Interviewer: The target is a YdhG-like domain-containing protein from Micrococcales, with this sequence: MGEVSDYIAGLEAPDRDVMERIRARAVSLVPDAVEGVSYGMPALRYRDSPLLSIMKAKAHIGLYPYSPPVIEAVASELEGYSWAKGTIRFTPEHPLPDSLVDRIILLRRDEIDEKKKR

The starting design is a 77-residue minibinder: QVEIDEEGFLGQLMTYYDKAKKAKKSEEVLKQFEYFIQLAIAEGGGYDDLSKEDQRKAAALLQRTYRISEAYKRAHQ

Predicted starting complex, target first:
């Protein structure tokens, strides 16, 4: 049982279900990712860098890929969603499409891999 | 003089956490950053979403960390 899984399991539906779906997709796409803590919050970590955090806020869920450039890269697909430099906001009633979630995860993975090149 | 990045507040907190860690600030200071990071997330990720008291505390933490980080850089040039 990991820090991200434990955090999500403690939430109520429907928040728990939509956040668990994203966690499972991230682990499937990036099997070397591990659950941990970054900046005091649950995080998936990849090659010693934070890959993704998913956090319940008061009025929404925040998807946090630790990369403003990744968010900017998908900005044309974020019509109808609120976002800021480091986070994308959604609700269980207006979830992010699976294909968009996948692209965000893979872009962040690729960004981490690029920084780790020799 | 630290200006609050109201639109990128969460990123600003993380940047200053990293600066504090590099300057070898105490674990207590790092925990204060963690508190504000988690509070900003809970309040929707923005500075304006914090209480007035929490806004003042976060600004003071950022300003103090900026001054210490600048002194550390000067000492280790």

How does it sit on the target?

Designer: Two helices face it. On helix 1, L10 lies against the target's Y64, and M14 against its Y39, Y64 and Y66, while Y17 rests on Y39 and D18 hydrogen-bonds to it. On helix 2, E34 meets target Y39 and G40, I37 touches Y39, Q38 hydrogen-bonds to the G40 backbone, and I41 covers target M41 and M55. All structures and effects on binding here come from computation, not experiment.

Interviewer: The first round combines Y17L with E43Y on helix 2. What happens?

Designer: The modelled interface deteriorates sharply, and the binder cannot be placed reliably. E43 has no stable contact to lose, whereas Y17 leans on target Y39. Losing that aromatic ring is a plausible cause, though the mutations aren't separated.

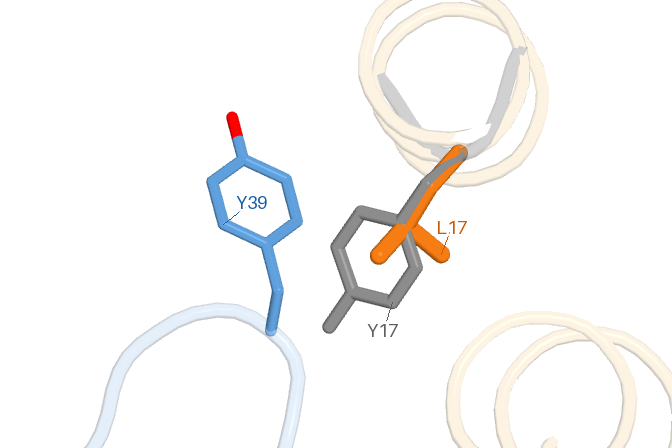
Y17L laid onto the earlier pose, with the old side chain gray, the new one orange and target Y39 blue. Throughout, dashed lines are the polar contacts of just the one model drawn; the description keeps to bonds found in a majority of the models.

Interviewer: What about D18E?

Designer: Predicted affinity is essentially unchanged. The longer glutamate gives up the hydrogen bond and only grazes target Y39, but binder Q38 gains a bond to that tyrosine's backbone, which may compensate.

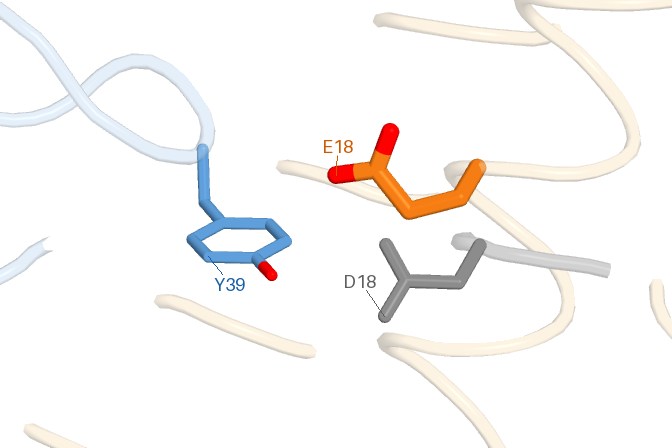
D18E beside target Y39.

Interviewer: And D5E, in the loop before helix 1?

Designer: It is computed to be neutral. Neither acid holds on to the target here. Binder E7 gains a salt bridge with target K85, and Q38 a bond to the Y39 backbone, without evident benefit.

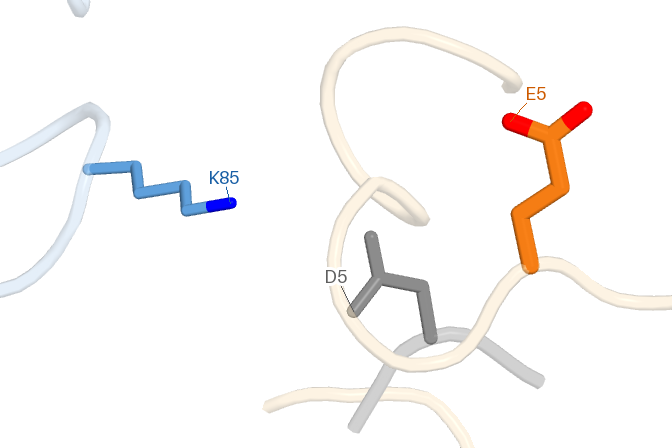
D5E with target K85.

Interviewer: Next come A42G in helix 2 and G44D in the following loop.

Designer: The modelled interface holds level. Position 42 skims target A57 either way. D44 engages target R89 through packing, a salt bridge and a backbone hydrogen bond, while binder M14 loses target Y64, so gains and losses may cancel. The starting design remains the baseline.

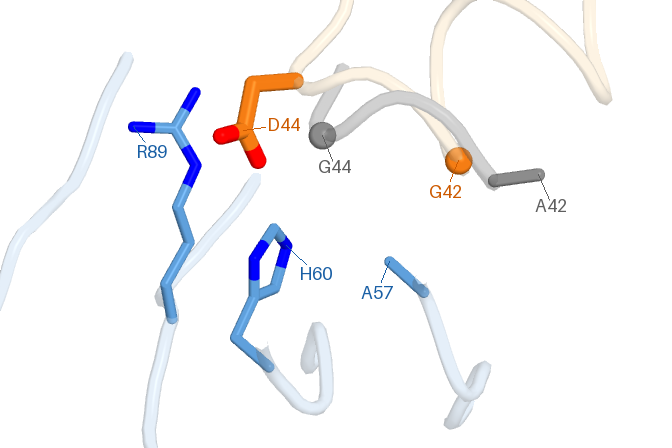
A42G and G44D with target A57, H60 and R89.

Interviewer: How does Q38A fare?

Designer: It is expected to reduce affinity. Alanine's methyl group cannot replace glutamine's hydrogen bond to the target's G40 backbone, and the position drops out of steady contact.

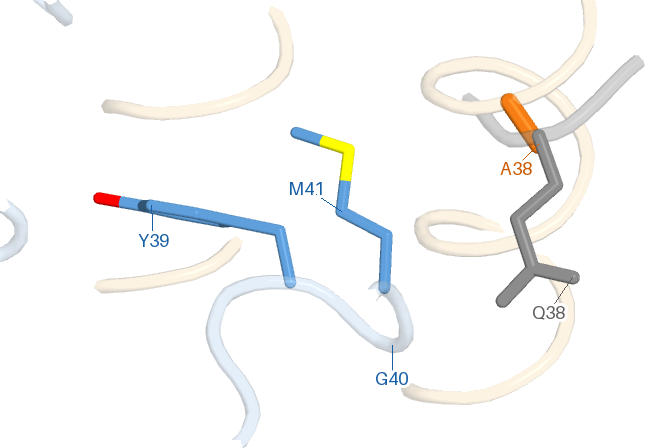
Q38A near target Y39, G40 and M41.

Interviewer: Suppose Y17L is paired with E34M.

Designer: That is computed to be strongly unfavorable, leaving no trustworthy binding arrangement. Both original residues flank target Y39. Y17L is common to both rounds that lose the pose, which casts suspicion on it, but it isn't tested alone.

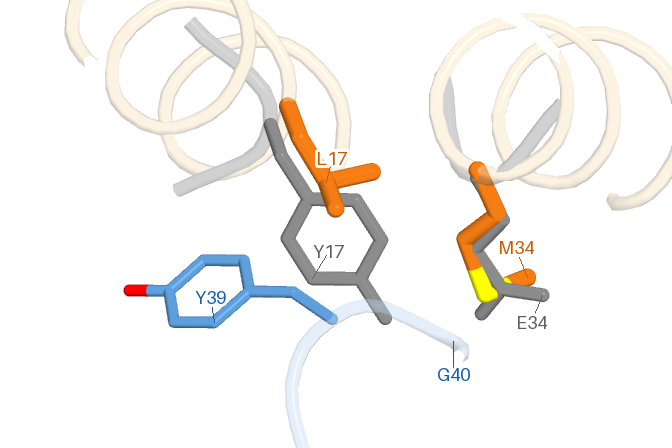
Y17L and E34M with target Y39 and G40.

Interviewer: What do Q38R and I41V do together?

Designer: The modelled interface improves greatly, making this the new baseline. Arginine keeps the bond to the target's G40 backbone and lays its long side chain against target M41 and M55. The smaller valine meets M55 and Y64, possibly making room for it. Binder I37 also reaches target M41, and E43 forms a salt bridge with target K58, though M14 leaves Y64. The credit belongs to the pair.

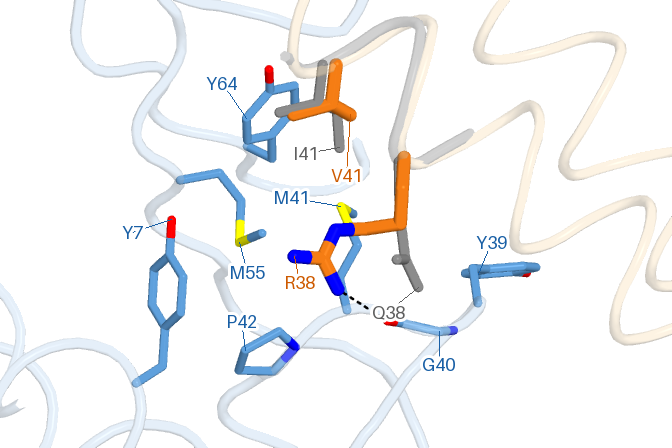
Q38R and I41V among target Y39, G40, M41, M55 and Y64.

Interviewer: From that baseline, what does E43D do?

Designer: Expected affinity hardly moves, so E43 stays. The shorter aspartate loses the salt bridge to target K58, and binder R38 slips off target M55. The bridge may be worth little, as is common where water competes for the charges.

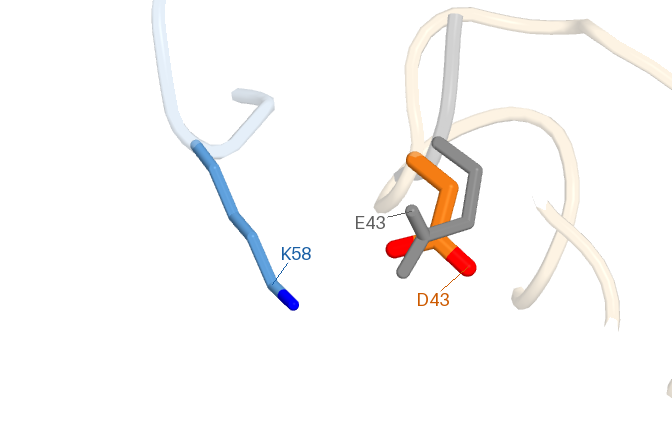
E43D next to target K58.

Interviewer: And L10V, on helix 1?

Designer: It is expected to enhance affinity and joins the baseline. Valine sits against target Y64 just as leucine does, while binder R38 adds packing against target G40. A shorter side chain may let the helices settle more snugly.

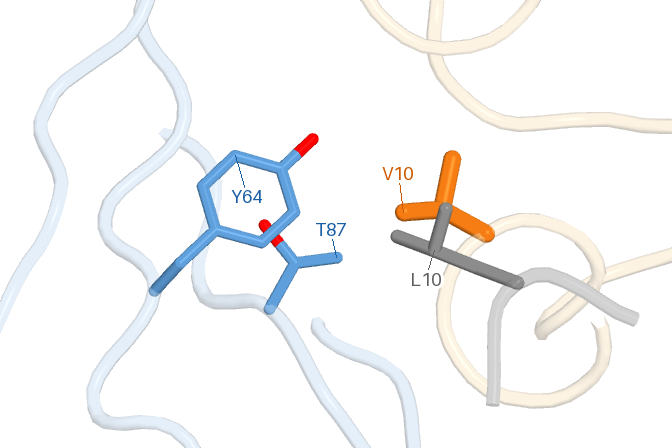
L10V with target Y64 and T87.

Interviewer: The next round has L62M, in helix 3.

Designer: It makes no appreciable computed difference and isn't kept. Neither side chain has lasting contact with the target.

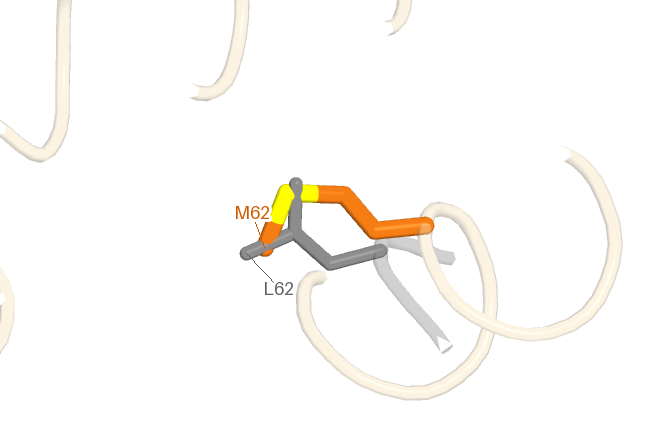
L62M, with no target residue close enough to draw.

Interviewer: What about D18I?

Designer: The modelled interface deteriorates. Isoleucine still touches target Y39 but cannot hydrogen-bond to it. In this baseline aspartate does both, suggesting that packing alone is a poorer match for that tyrosine.

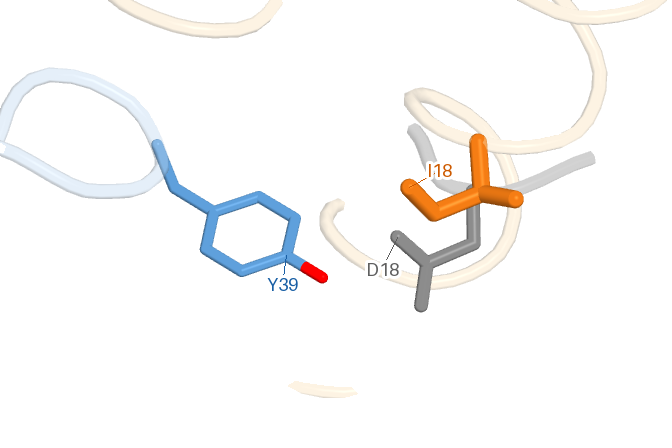
D18I beside target Y39.

Interviewer: How about E7W, in the opening loop, with A42M?

Designer: A large drop in affinity is predicted, despite new contacts. W7 trades a backbone hydrogen bond to target R89 for packing against Y66, S67 and P68. M42 trades a backbone bond with target K58 for one to H60, and leans on M55 and A57. Meanwhile, binder R38 loses its bond to G40, I37 its contact with M41, and D5 the salt bridge to K85 that it makes in the baseline. The added bulk probably shifts the binder out of register.

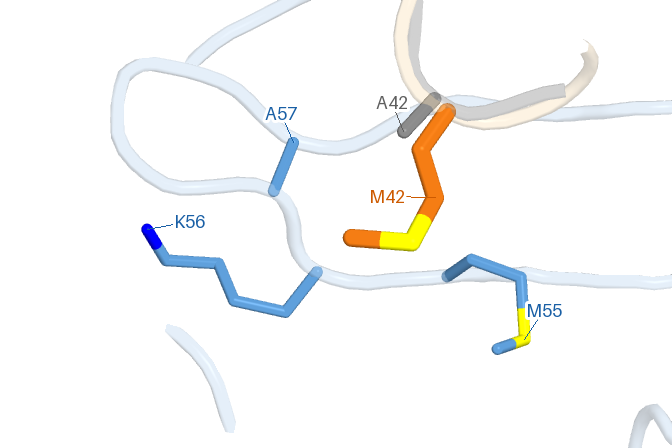
A42M with target M55, K56 and A57, the old binder laid onto the new pose.

Interviewer: What follows from Y17F with E34N?

Designer: The pair is computed to be unfavorable. Phenylalanine stays against target Y39, and asparagine keeps touching Y39 and G40 while adding a bond to the G40 backbone. A hydroxyl and a negative charge are gone, but the contacts don't explain the decline.

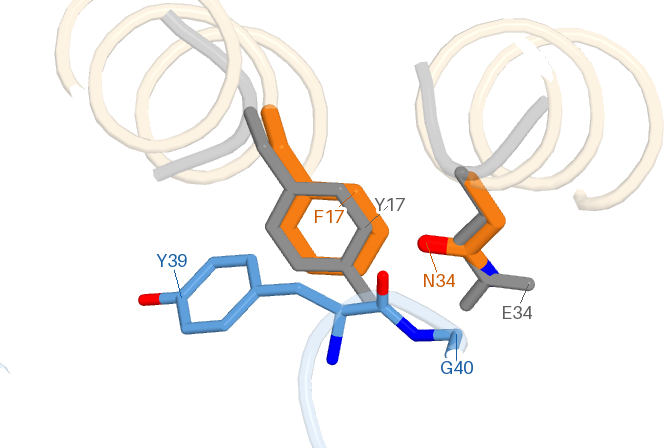
Y17F and E34N with target Y39 and G40.

Interviewer: And D18F?

Designer: It is expected to reduce affinity substantially. Both the hydrogen bond and the packing with target Y39 disappear. The ring lacks aspartate's acceptor atoms and may be too large for its place.

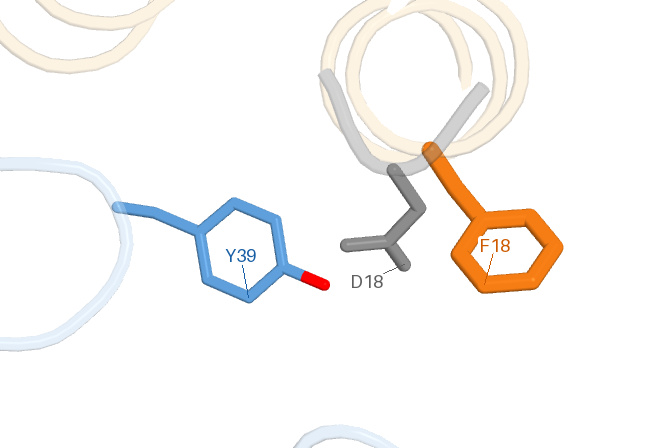
D18F near target Y39.

Interviewer: What does G11W do on helix 1?

Designer: It is computed to be favorable and enters the baseline. Glycine makes no steady contact, whereas tryptophan spreads across target Y66, P68, K85 and G86. Its broad ring plausibly suits the tyrosine and proline surface. W7 reaches part of the same patch, but W11 does so without costing existing contacts.

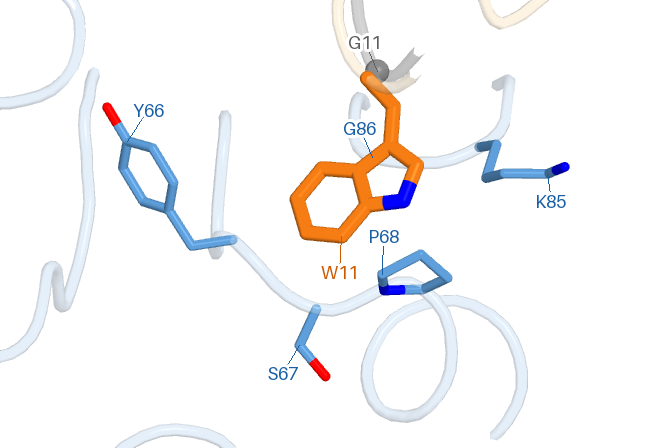
G11W with target Y66, S67, P68, K85 and G86.

Interviewer: E43K reverses a charge. What is the result?

Designer: Modelled affinity stays about the same, and the baseline keeps glutamate. Lysine loses both the packing and the salt bridge with target K58. Together with E43D, this suggests the pairing is dispensable.

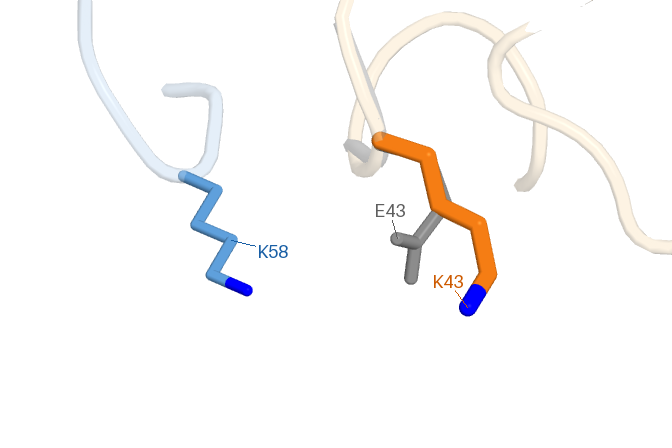
E43K near target K58.

Interviewer: What about V10M with V41I, which restores the starting isoleucine?

Designer: The modelled interface deteriorates. M10 still meets target Y64, and I41 still meets target M41, M55 and Y64. However, binder M14 and I37 come away from target M41, and R38 stops packing against G40. One or both larger side chains may prop the surfaces apart.

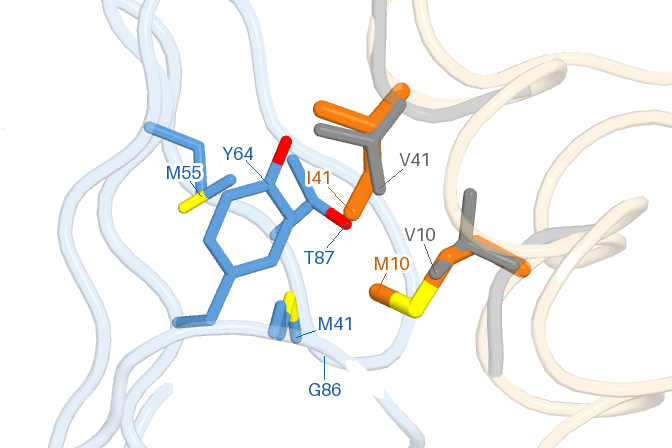
V10M and V41I with target M41, M55 and Y64.

Interviewer: Which variant ranks highest overall?

Designer: The one carrying L10V, G11W, Q38R and I41V. It is expected to have much greater affinity than the start, and its interface is predicted with confidence. Its sequence is: QVEIDEEGFVWQLMTYYDKAKKAKKSEEVLKQFEYFIRLAVAEGGGYDDLSKEDQRKAAALLQRTYRISEAYKRAHQ

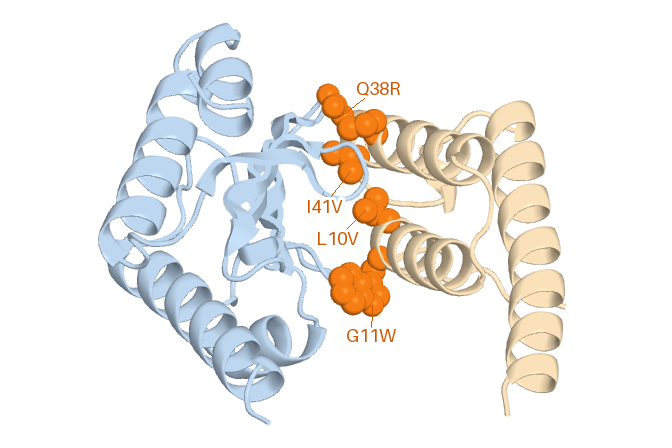
The final complex, with the target pale blue, the binder pale orange and side chains that differ from the start as orange spheres.

Interviewer: So what does this target want from a binder?

Designer: The predictions favor surrounding target Y39 with binder M14, Y17, D18, E34 and I37. Position 18 does best with an acidic side chain, and Y17 and E34 are safest retained, although their evidence comes only from paired mutations.

They also favor arginine at 38, bonding to the target's G40 backbone and lying along its M41 and M55, together with compact valines at 10 and 41 against target Y64. Tryptophan at 11 extends the interface over target Y66 and P68. The charge at 43 seems to matter little, as do conservative changes at 5 and 62.

The models argue against hydrophobic residues at 18, alanine at 38 and probably leucine at 17. They also disfavor extra bulk at 10 and 41 together, or at 7 and 42 together, where it comes at the expense of contacts around target G40 and M41.